Researcher: The target is a type 11 methyltransferase from Rhodobacterales: MSDPYFDKVYKARTDEETRDLYDAWAKTYDAAVEGEGYATPRRCAEALHAFMPDTTAPILDFGCGTGLSGLALRLAGFTTIDGVDLSPGMLERARERQTYRNLSRIGTDDPLPEGYAAIAAIGVIGAGAAPLNALERIFDALDAGAMCVFSFNDHTLEDPEFEALVDRRIADGSLTRLFQEHGPHLPGKDIGSTVYVVEKK

The starting binder is an antibody Fv, numbered sequentially along each chain: VH: QVQLLESGAELARPGASVKLSCKASGYTFTSAWMQWVRQRPGQGLEWIGAILPSTGVTRYSQKFKGKATLTADTSSSTASMQLSSLASEDSAVYYCARTHGPDHYWGQGTSVTVSS VL: DIQMTQSPSSLSASLGGKVTITCKANQDIRNFVAWYQHKPGKGPRLLIYYTSNLKSGISSRFSGSGSGRDYSFSISNLEPEDAATYYCLQNFRFPLTFGGGTKLEIK

Predicted starting complex, target first:
Amino acid sequence: MSDPYFDKVYKARTDEETRDLYDAWAKTYDAAVEGEGYATPRRCAEALHAFMPDTTAPILDFGCGTGLSGLALRLAGFTTIDGVDLSPGMLERARERQTYRNLSRIGTDDPLPEGYAAIAAIGVIGAGAAPLNALERIFDALDAGAMCVFSFNDHTLEDPEFEALVDRRIADGSLTRLFQEHGPHLPGKDIGSTVYVVEKK
Amino acid sequence: QVQLLESGAELARPGASVKLSCKASGYTFTSAWMQWVRQRPGQGLEWIGAILPSTGVTRYSQKFKGKATLTADTSSSTASMQLSSLASEDSAVYYCARTHGPDHYWGQGTSVTVSS
Amino acid sequence: DIQMTQSPSSLSASLGGKVTITCKANQDIRNFVAWYQHKPGKGPRLLIYYTSNLKSGISSRFSGSGSGRDYSFSISNLEPEDAATYYCLQNFRFPLTFGGGTKLEIK
Repeated sequence: MSDPYFDKVYKARTDEETRDLYDAWAKTYDAAVEGEGYATPRRCAEALHAFMPDTTAPILDFGCGTGLSGLALRLAGFTTIDGVDLSPGMLERARERQTYRNLSRIGTDDPLPEGYAAIAAIGVIGAGAAPLNALERIFDALDAGAMCVFSFNDHTLEDPEFEALVDRRIADGSLTRLFQEHGPHLPGKDIGSTVYVVEKK
Repeated sequence: QVQLLESGAELARPGASVKLSCKASGYTFTSAWMQWVRQRPGQGLEWIGAILPSTGVTRYSQKFKGKATLTADTSSSTASMQLSSLASEDSAVYYCARTHGPDHYWGQGTSVTVSS
Repeated sequence: DIQMTQSPSSLSASLGGKVTITCKANQDIRNFVAWYQHKPGKGPRLLIYYTSNLKSGISSRFSGSGSGRDYSFSISNLEPEDAATYYCLQNFRFPLTFGGGTKLEIK
């Protein structure tokens, strides 16, 4: 029923540990998250769609994993989706979906690609995944007028610094908050998430 | 094949309301914006608003706030626009349009005539 | 709200010729421009999306370009069926806004 990788992913603390864990998980990941009712990709894609009238615009799916987030973006109508991830095993699975225009590997300190109308960071920021500074790098990489959709699951929300970063960027005027809503993440494990959409000024 | 079938022509008195419908088929109704656009005689196209049926989110041109009300019924795959407090300026052809990535499909247009 | 100023409002051109229509936004719209053809008695038809992408099934005689606030649309090798009214549309932000339109007549 529960995949043992869930508990391990929330305990991984280094990029090497995270990469190795996701590579091992890649073969069974979709079945494991589907079995827990994984809701955040759909919630993020719909939230972004509500603020983007033209879904042909290029979207970067940051931390795309096996491509569930890209599939959710595709189902919401986005047709030009590039994906990046740390894990070669995840990228191989994402490629099989044929959802993405381009897929490439990105390391923790690699520069983010530019020129996207939006960056999605769906289920990738916080415990067991990318650290807080990855989100700040995403915000800095946005062009003026570009958007970011992202989520913090309940484990991530236990650390107030994640939402504090977002609050600081809104308060200093570099971002506008368009959407914020808590809701289902992995309801089979009773885990929620907060979905944000922001616009870079 | 995507199809949008708009309701038939309307003749209305000033001050009345009418409800135009747009029945969709051939695609997943909930996944795409349904747009509403009008053209008055001798004038250009005017964007009225849009509804996203999956969430019920609506967007309106400022000019049409209070004039137009957009709804969607997912069980019948039908988007509707109610026009209230009709005036002669509201006489126009009204289009619904579904937009999904590069695929844009338009209804045939519904004529609304407001006369005393 | 974003305003789109479309020029010219009308024009005439000869068969086989080329025309160019422009739209200027009152702010940077980051290439979020679509171009539509509209003929009486029919619904509008999408030709170009996201500044320069040709809609599948549309002739390569149609093209679009631009950036920032300034966008252009061209029809080359004009044919009789190109007589229509053409509109730009910004779809960067809600509310969406059309340009005023350009009526093209073929001599």

Where does it sit?

Modeller: The heavy chain meets a target helix bearing E46, H49 and A50. Both chains touch the loop that follows, around P53 to P58, and the light chain extends to target D143, G145, M147 and E199. All structures and binding outcomes here are computed, not measured.

Researcher: What's the verdict on the first step, heavy-chain S31I?

Modeller: Favourable: predicted binding improves. This CDR-H1 serine only grazes target H49, L75 and A76, whereas isoleucine packs against target Y22 and A76. The larger nonpolar side chain plausibly suits that hydrophobic patch, although contacts with target T55 and T56 are lost. This becomes the baseline.

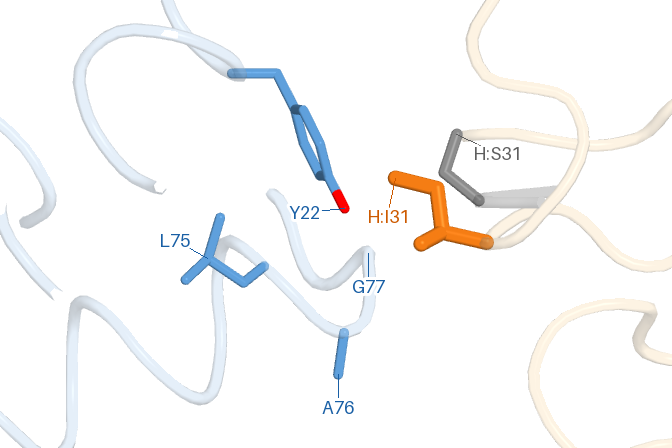
Heavy-chain S31I near target Y22, L75, A76 and G77, with the old side chain gray, the new one orange and target residues blue. Dashes in these pictures mark polar contacts in a single prediction; only those that persist from model to model count as bonds in the text.

Researcher: I need a binder at least as good as the baseline. Does heavy-chain F29L clear that bar?

Modeller: Yes, and it is predicted to surpass it. The CDR-H1 phenylalanine has no lasting target contact, but leucine rests against target Y22. Heavy-chain Y27 also gains contact with target R19, and heavy-chain H100 hydrogen-bonds to Y22, suggesting that the smaller residue lets the loops resettle. F29L joins S31I in the baseline.

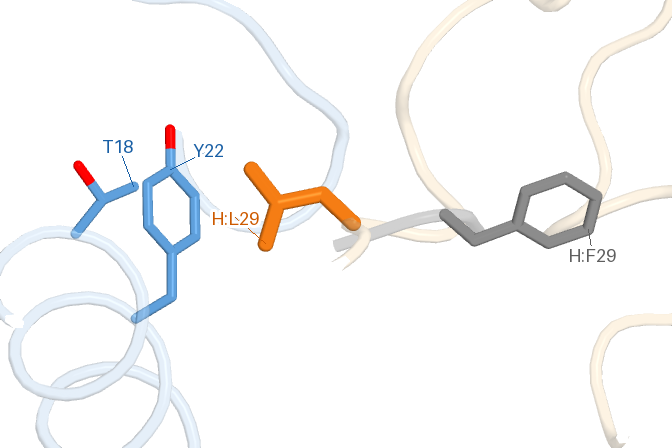
Heavy-chain F29L beside target T18 and Y22.

Researcher: Is light-chain N91A tolerated without loss of affinity?

Modeller: Yes, with predicted affinity about unchanged. In CDR-L3, asparagine lies against target P53 and D54, which alanine hardly reaches. That packing appears dispensable. The baseline stays.

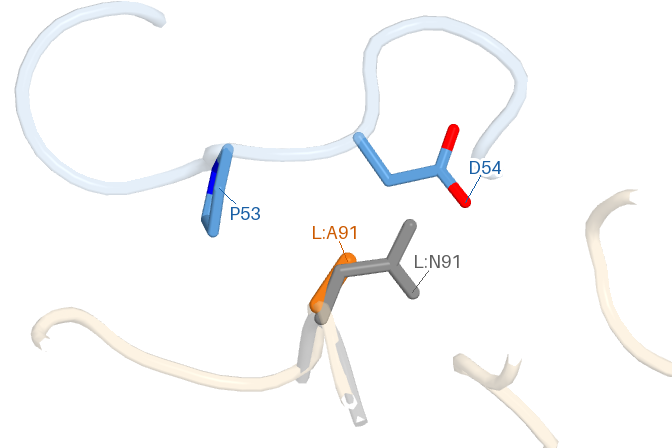
Light-chain N91A beside target P53 and D54.

Researcher: How would you categorise heavy-chain R59H?

Modeller: Affinity-neutral in the model. The CDR-H2 arginine hydrogen-bonds to the backbone of target A50, and histidine keeps that bond. A shorter donor seems to serve equally well. The baseline retains arginine.

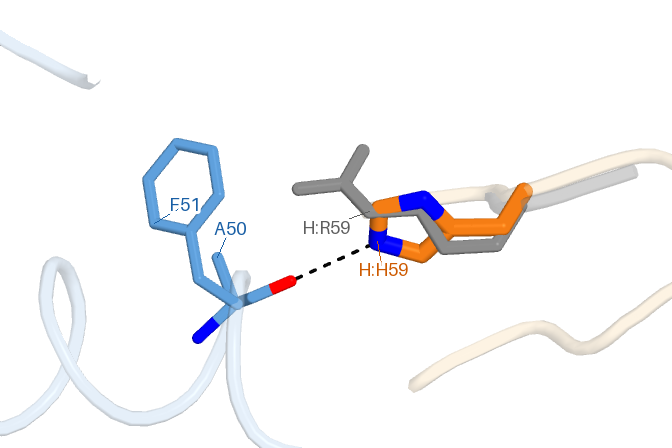
Heavy-chain R59H beside target A50 and F51.

Researcher: Which direction does binding move with heavy-chain I31S/T55I?

Modeller: Upward, by prediction. Restoring serine at 31 gives up packing on target Y22, L75, A76 and G77. In CDR-H2, isoleucine at 55 lies against target E46, as threonine does. Hydrogen bonds appear from heavy-chain S54 to target E46, and from heavy-chain W33 and H100 to the backbones of target H49 and L75, respectively, while H100 loses its bond to Y22. A better overall seating may explain the gain, but neither substitution can be credited alone. The new baseline carries heavy-chain F29L/T55I.

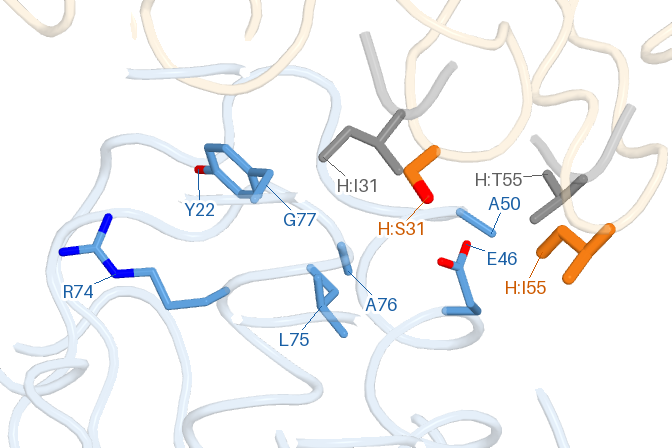
Heavy-chain I31S/T55I with target Y22, E46, A50, R74, L75, A76 and G77.

Researcher: What is the expected affinity change for light-chain F94M?

Modeller: A predicted decrease. Both side chains at this CDR-L3 position touch target P53, but light-chain N91 loses its contact with that proline. Flat aromatic rings stack well on proline, and flexible methionine may be a poorer partner. The baseline keeps phenylalanine.

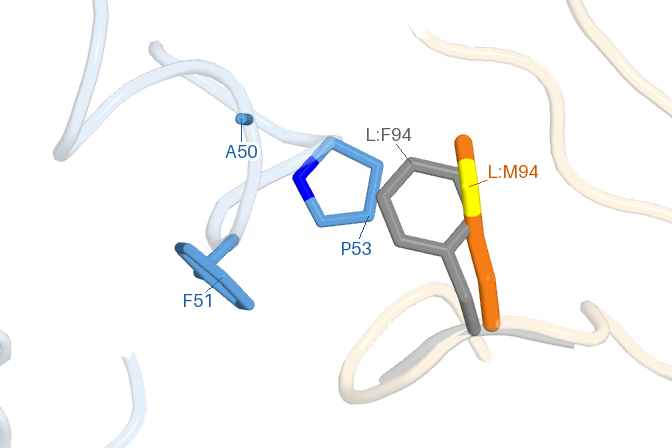
Light-chain F94M with target A50, F51 and P53.

Researcher: What's the verdict on light-chain F94Q?

Modeller: Unfavourable, with much weaker predicted binding. Glutamine still reaches target P53, but puts a polar amide where the ring was. Heavy-chain W33 and S54 also lose hydrogen bonds to target H49 and E46, so the disturbance seems to spread across the interface. It isn't kept.

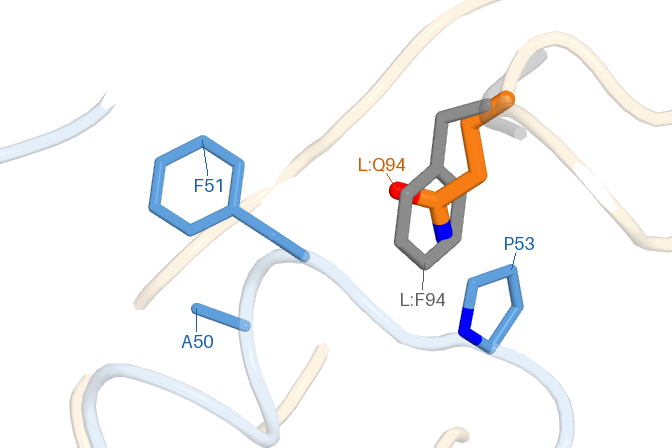
Light-chain F94Q with target A50, F51 and P53.

Researcher: Does light-chain R30Y at least equal the baseline?

Modeller: Yes, it roughly matches it in the prediction. The CDR-L1 arginine forms a salt bridge with target D143, hydrogen-bonds to the backbones of Y116 and A144, and touches G145. Tyrosine simply packs against A144 and G145. Its broad ring may make up for the lost polar contacts, so the charge looks optional. The baseline is unchanged.

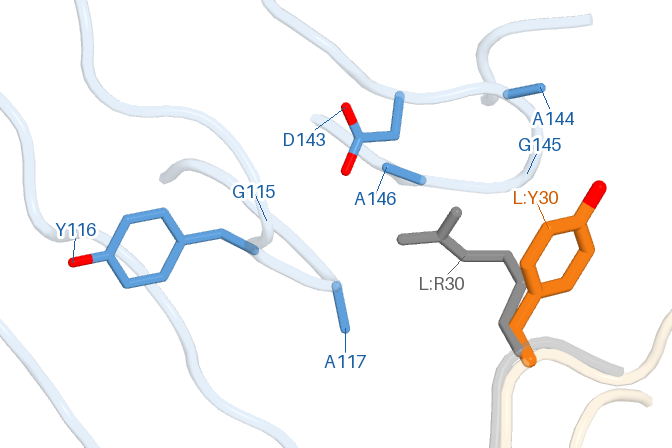
Light-chain R30Y near target Y116, D143, A144 and G145.

Researcher: Is light-chain F94R tolerated without loss of affinity?

Modeller: No, predicted affinity falls sharply. Arginine keeps phenylalanine's contact with target P53 and adds hydrogen bonds to the backbones of target H49 and A50. However, heavy-chain W33 loses its bonds to H49, and heavy-chain L52 no longer rests on it. The new bonds apparently cannot repay that disruption and the cost of placing a charge against proline. Phenylalanine stays.

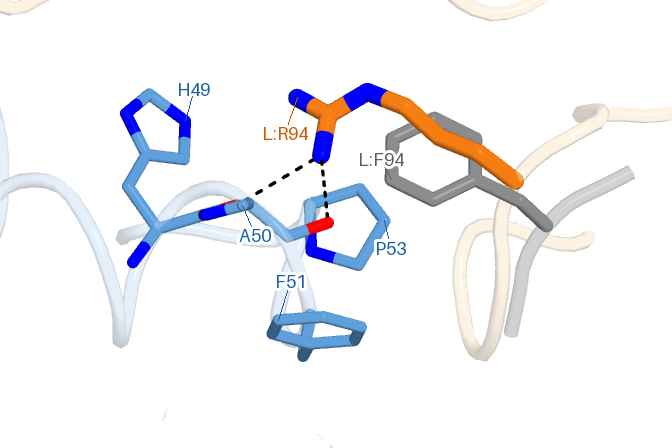
Light-chain F94R with target H49, A50, F51 and P53.

Researcher: Categorise heavy-chain R59L for me.

Modeller: Affinity-reducing, as modelled. Leucine cannot supply arginine's hydrogen bond to the target A50 backbone and finds no stable contact instead. Heavy-chain S54 and H100 lose hydrogen bonds too. Since histidine is tolerated here, a donor probably matters more than arginine itself. The baseline stands.

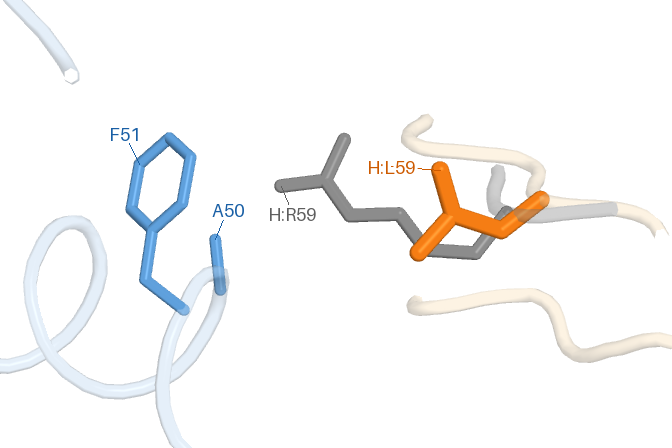
Heavy-chain R59L beside target A50 and F51.

Researcher: Which way does binding move with heavy-chain G101N/light-chain R30T?

Modeller: Steeply downward, in the prediction. In CDR-H3, glycine's backbone hydrogen bond to target T55 gives way to asparagine packing on T56, which heavy-chain P102 stops touching. Light-chain T30 loses arginine's contacts around target D143 and, unlike tyrosine, offers no replacement. Either substitution could be responsible, or both. Neither is carried forward.

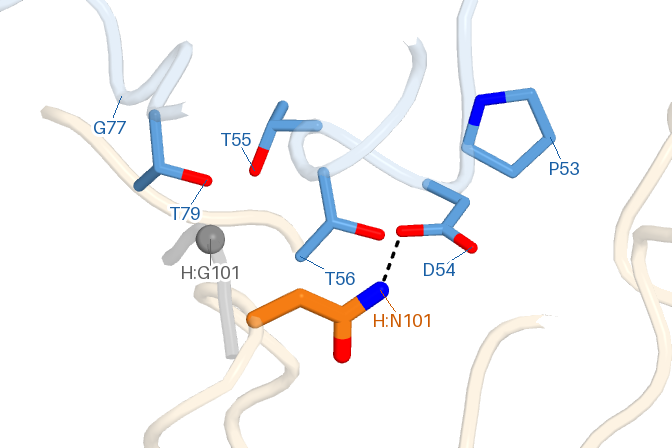
Heavy-chain G101N near target P53, D54, T55, T56, G77 and T79.

Researcher: What affinity change is expected for light-chain F32Y?

Modeller: A decrease is predicted. This CDR-L1 phenylalanine nestles against target M52, D54, A57 and A117, while tyrosine retains only D54 and A57. Heavy-chain hydrogen bonds to target E46, H49 and L75 also go. The added hydroxyl may leave the ring too long for this spot. The baseline keeps phenylalanine.

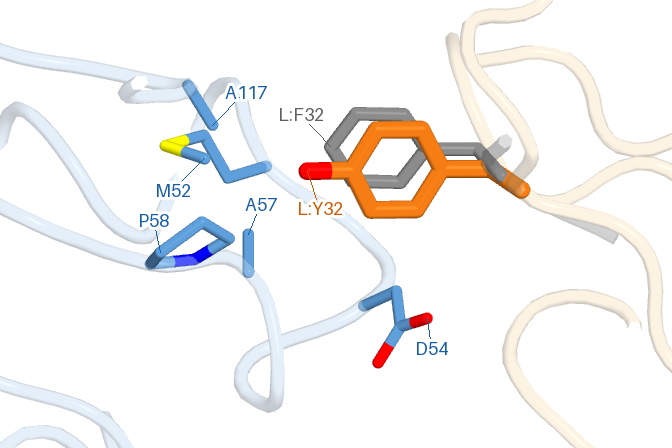
Light-chain F32Y with target M52, D54, A57, P58 and A117.

Researcher: And the verdict on heavy-chain W33T/light-chain F32N?

Modeller: Neutral: predicted binding is about the same. In CDR-H1, threonine keeps a hydrogen bond to target H49, but loses tryptophan's backbone bond and its packing on H49 and A50. Light-chain N32 touches only target D54. New hydrogen bonds, from heavy-chain H100 to target Y22 and light-chain N91 to the D54 backbone, may compensate, though the contacts don't fully explain why shedding these rings costs so little. The baseline stays.

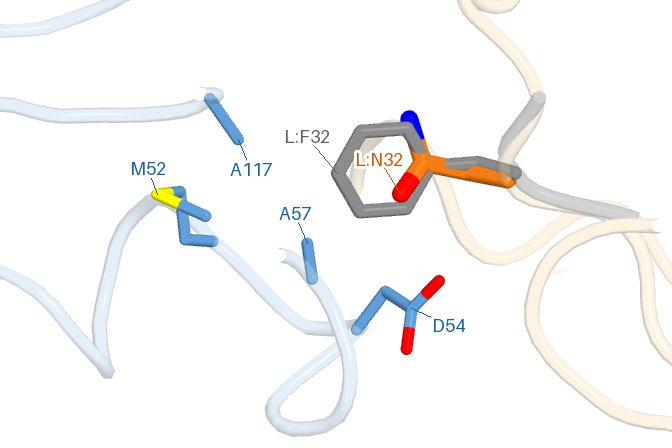
Light-chain F32N with target M52, D54, A57 and A117.

Researcher: Does heavy-chain H100I meet the bar set by the baseline?

Modeller: Yes, it is predicted to match it. The CDR-H3 histidine packs against target Y22 and G77 and hydrogen-bonds to the L75 backbone. Isoleucine keeps only G77, while heavy-chain T28 and V57 gain contacts with target R19 and A50, respectively. Histidine's hydrogen bond seems dispensable, but the baseline is unchanged.

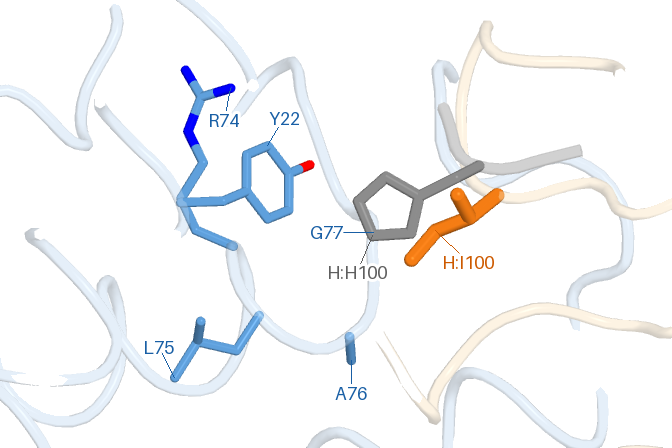
Heavy-chain H100I with target Y22, R74, L75, A76 and G77.

Researcher: Is heavy-chain H100Q/light-chain F94I tolerated without loss of affinity?

Modeller: No, predicted binding is far weaker. The baseline residues touch target Y22, L75 and G77, and target P53, respectively, but the variant has no reliable modelled placement, so its contacts can't be read. The other results at light-chain 94 make F94I a suspect, without isolating it. The pair is dropped.

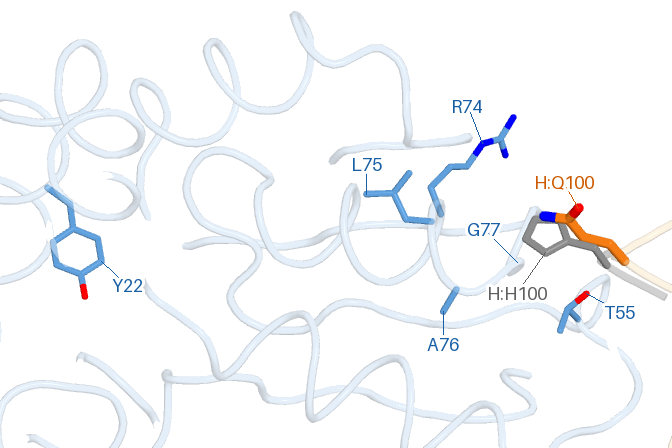
Heavy-chain H100Q near target Y22, T55, R74, L75, A76 and G77.

Researcher: Which design is best overall?

Modeller: Heavy-chain F29L/T55I, which has a confidently modelled interface and is predicted to bind far better than the start: VH: QVQLLESGAELARPGASVKLSCKASGYTLTSAWMQWVRQRPGQGLEWIGAILPSIGVTRYSQKFKGKATLTADTSSSTASMQLSSLASEDSAVYYCARTHGPDHYWGQGTSVTVSS VL: DIQMTQSPSSLSASLGGKVTITCKANQDIRNFVAWYQHKPGKGPRLLIYYTSNLKSGISSRFSGSGSGRDYSFSISNLEPEDAATYYCLQNFRFPLTFGGGTKLEIK

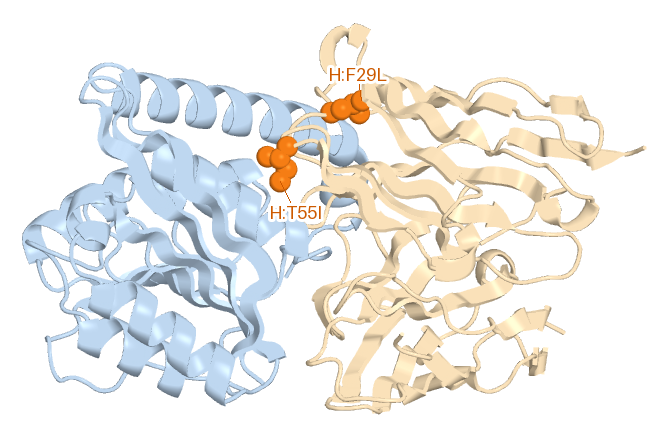
The final complex, with the target pale blue, the binder pale orange and side chains that differ from the start as orange spheres.

Researcher: So what does this target want from a binder?

Modeller: The predictions favour phenylalanine at light-chain 94 against target P53, and a hydrogen-bond donor, arginine or histidine, at heavy-chain 59 for the target A50 backbone. They favour leucine at heavy-chain 29, and isoleucine at 55 by target E46 when paired with serine at 31. The best design also holds target H49 with heavy-chain W33, the T55 backbone-bond partner with heavy-chain G101, and E199 with light-chain R93, though none is tested alone.

There is latitude elsewhere. The model accepts alanine at light-chain 91, tyrosine at light-chain 30, isoleucine at heavy-chain 100, and heavy-chain W33T together with light-chain F32N.

The predictions argue against replacing the light-chain 94 ring, especially with a polar or charged side chain, and against leucine at heavy-chain 59, tyrosine at light-chain 32, and the heavy-chain G101N/light-chain R30T pair. They favour judging a new hydrogen bond by what it displaces as well as what it adds.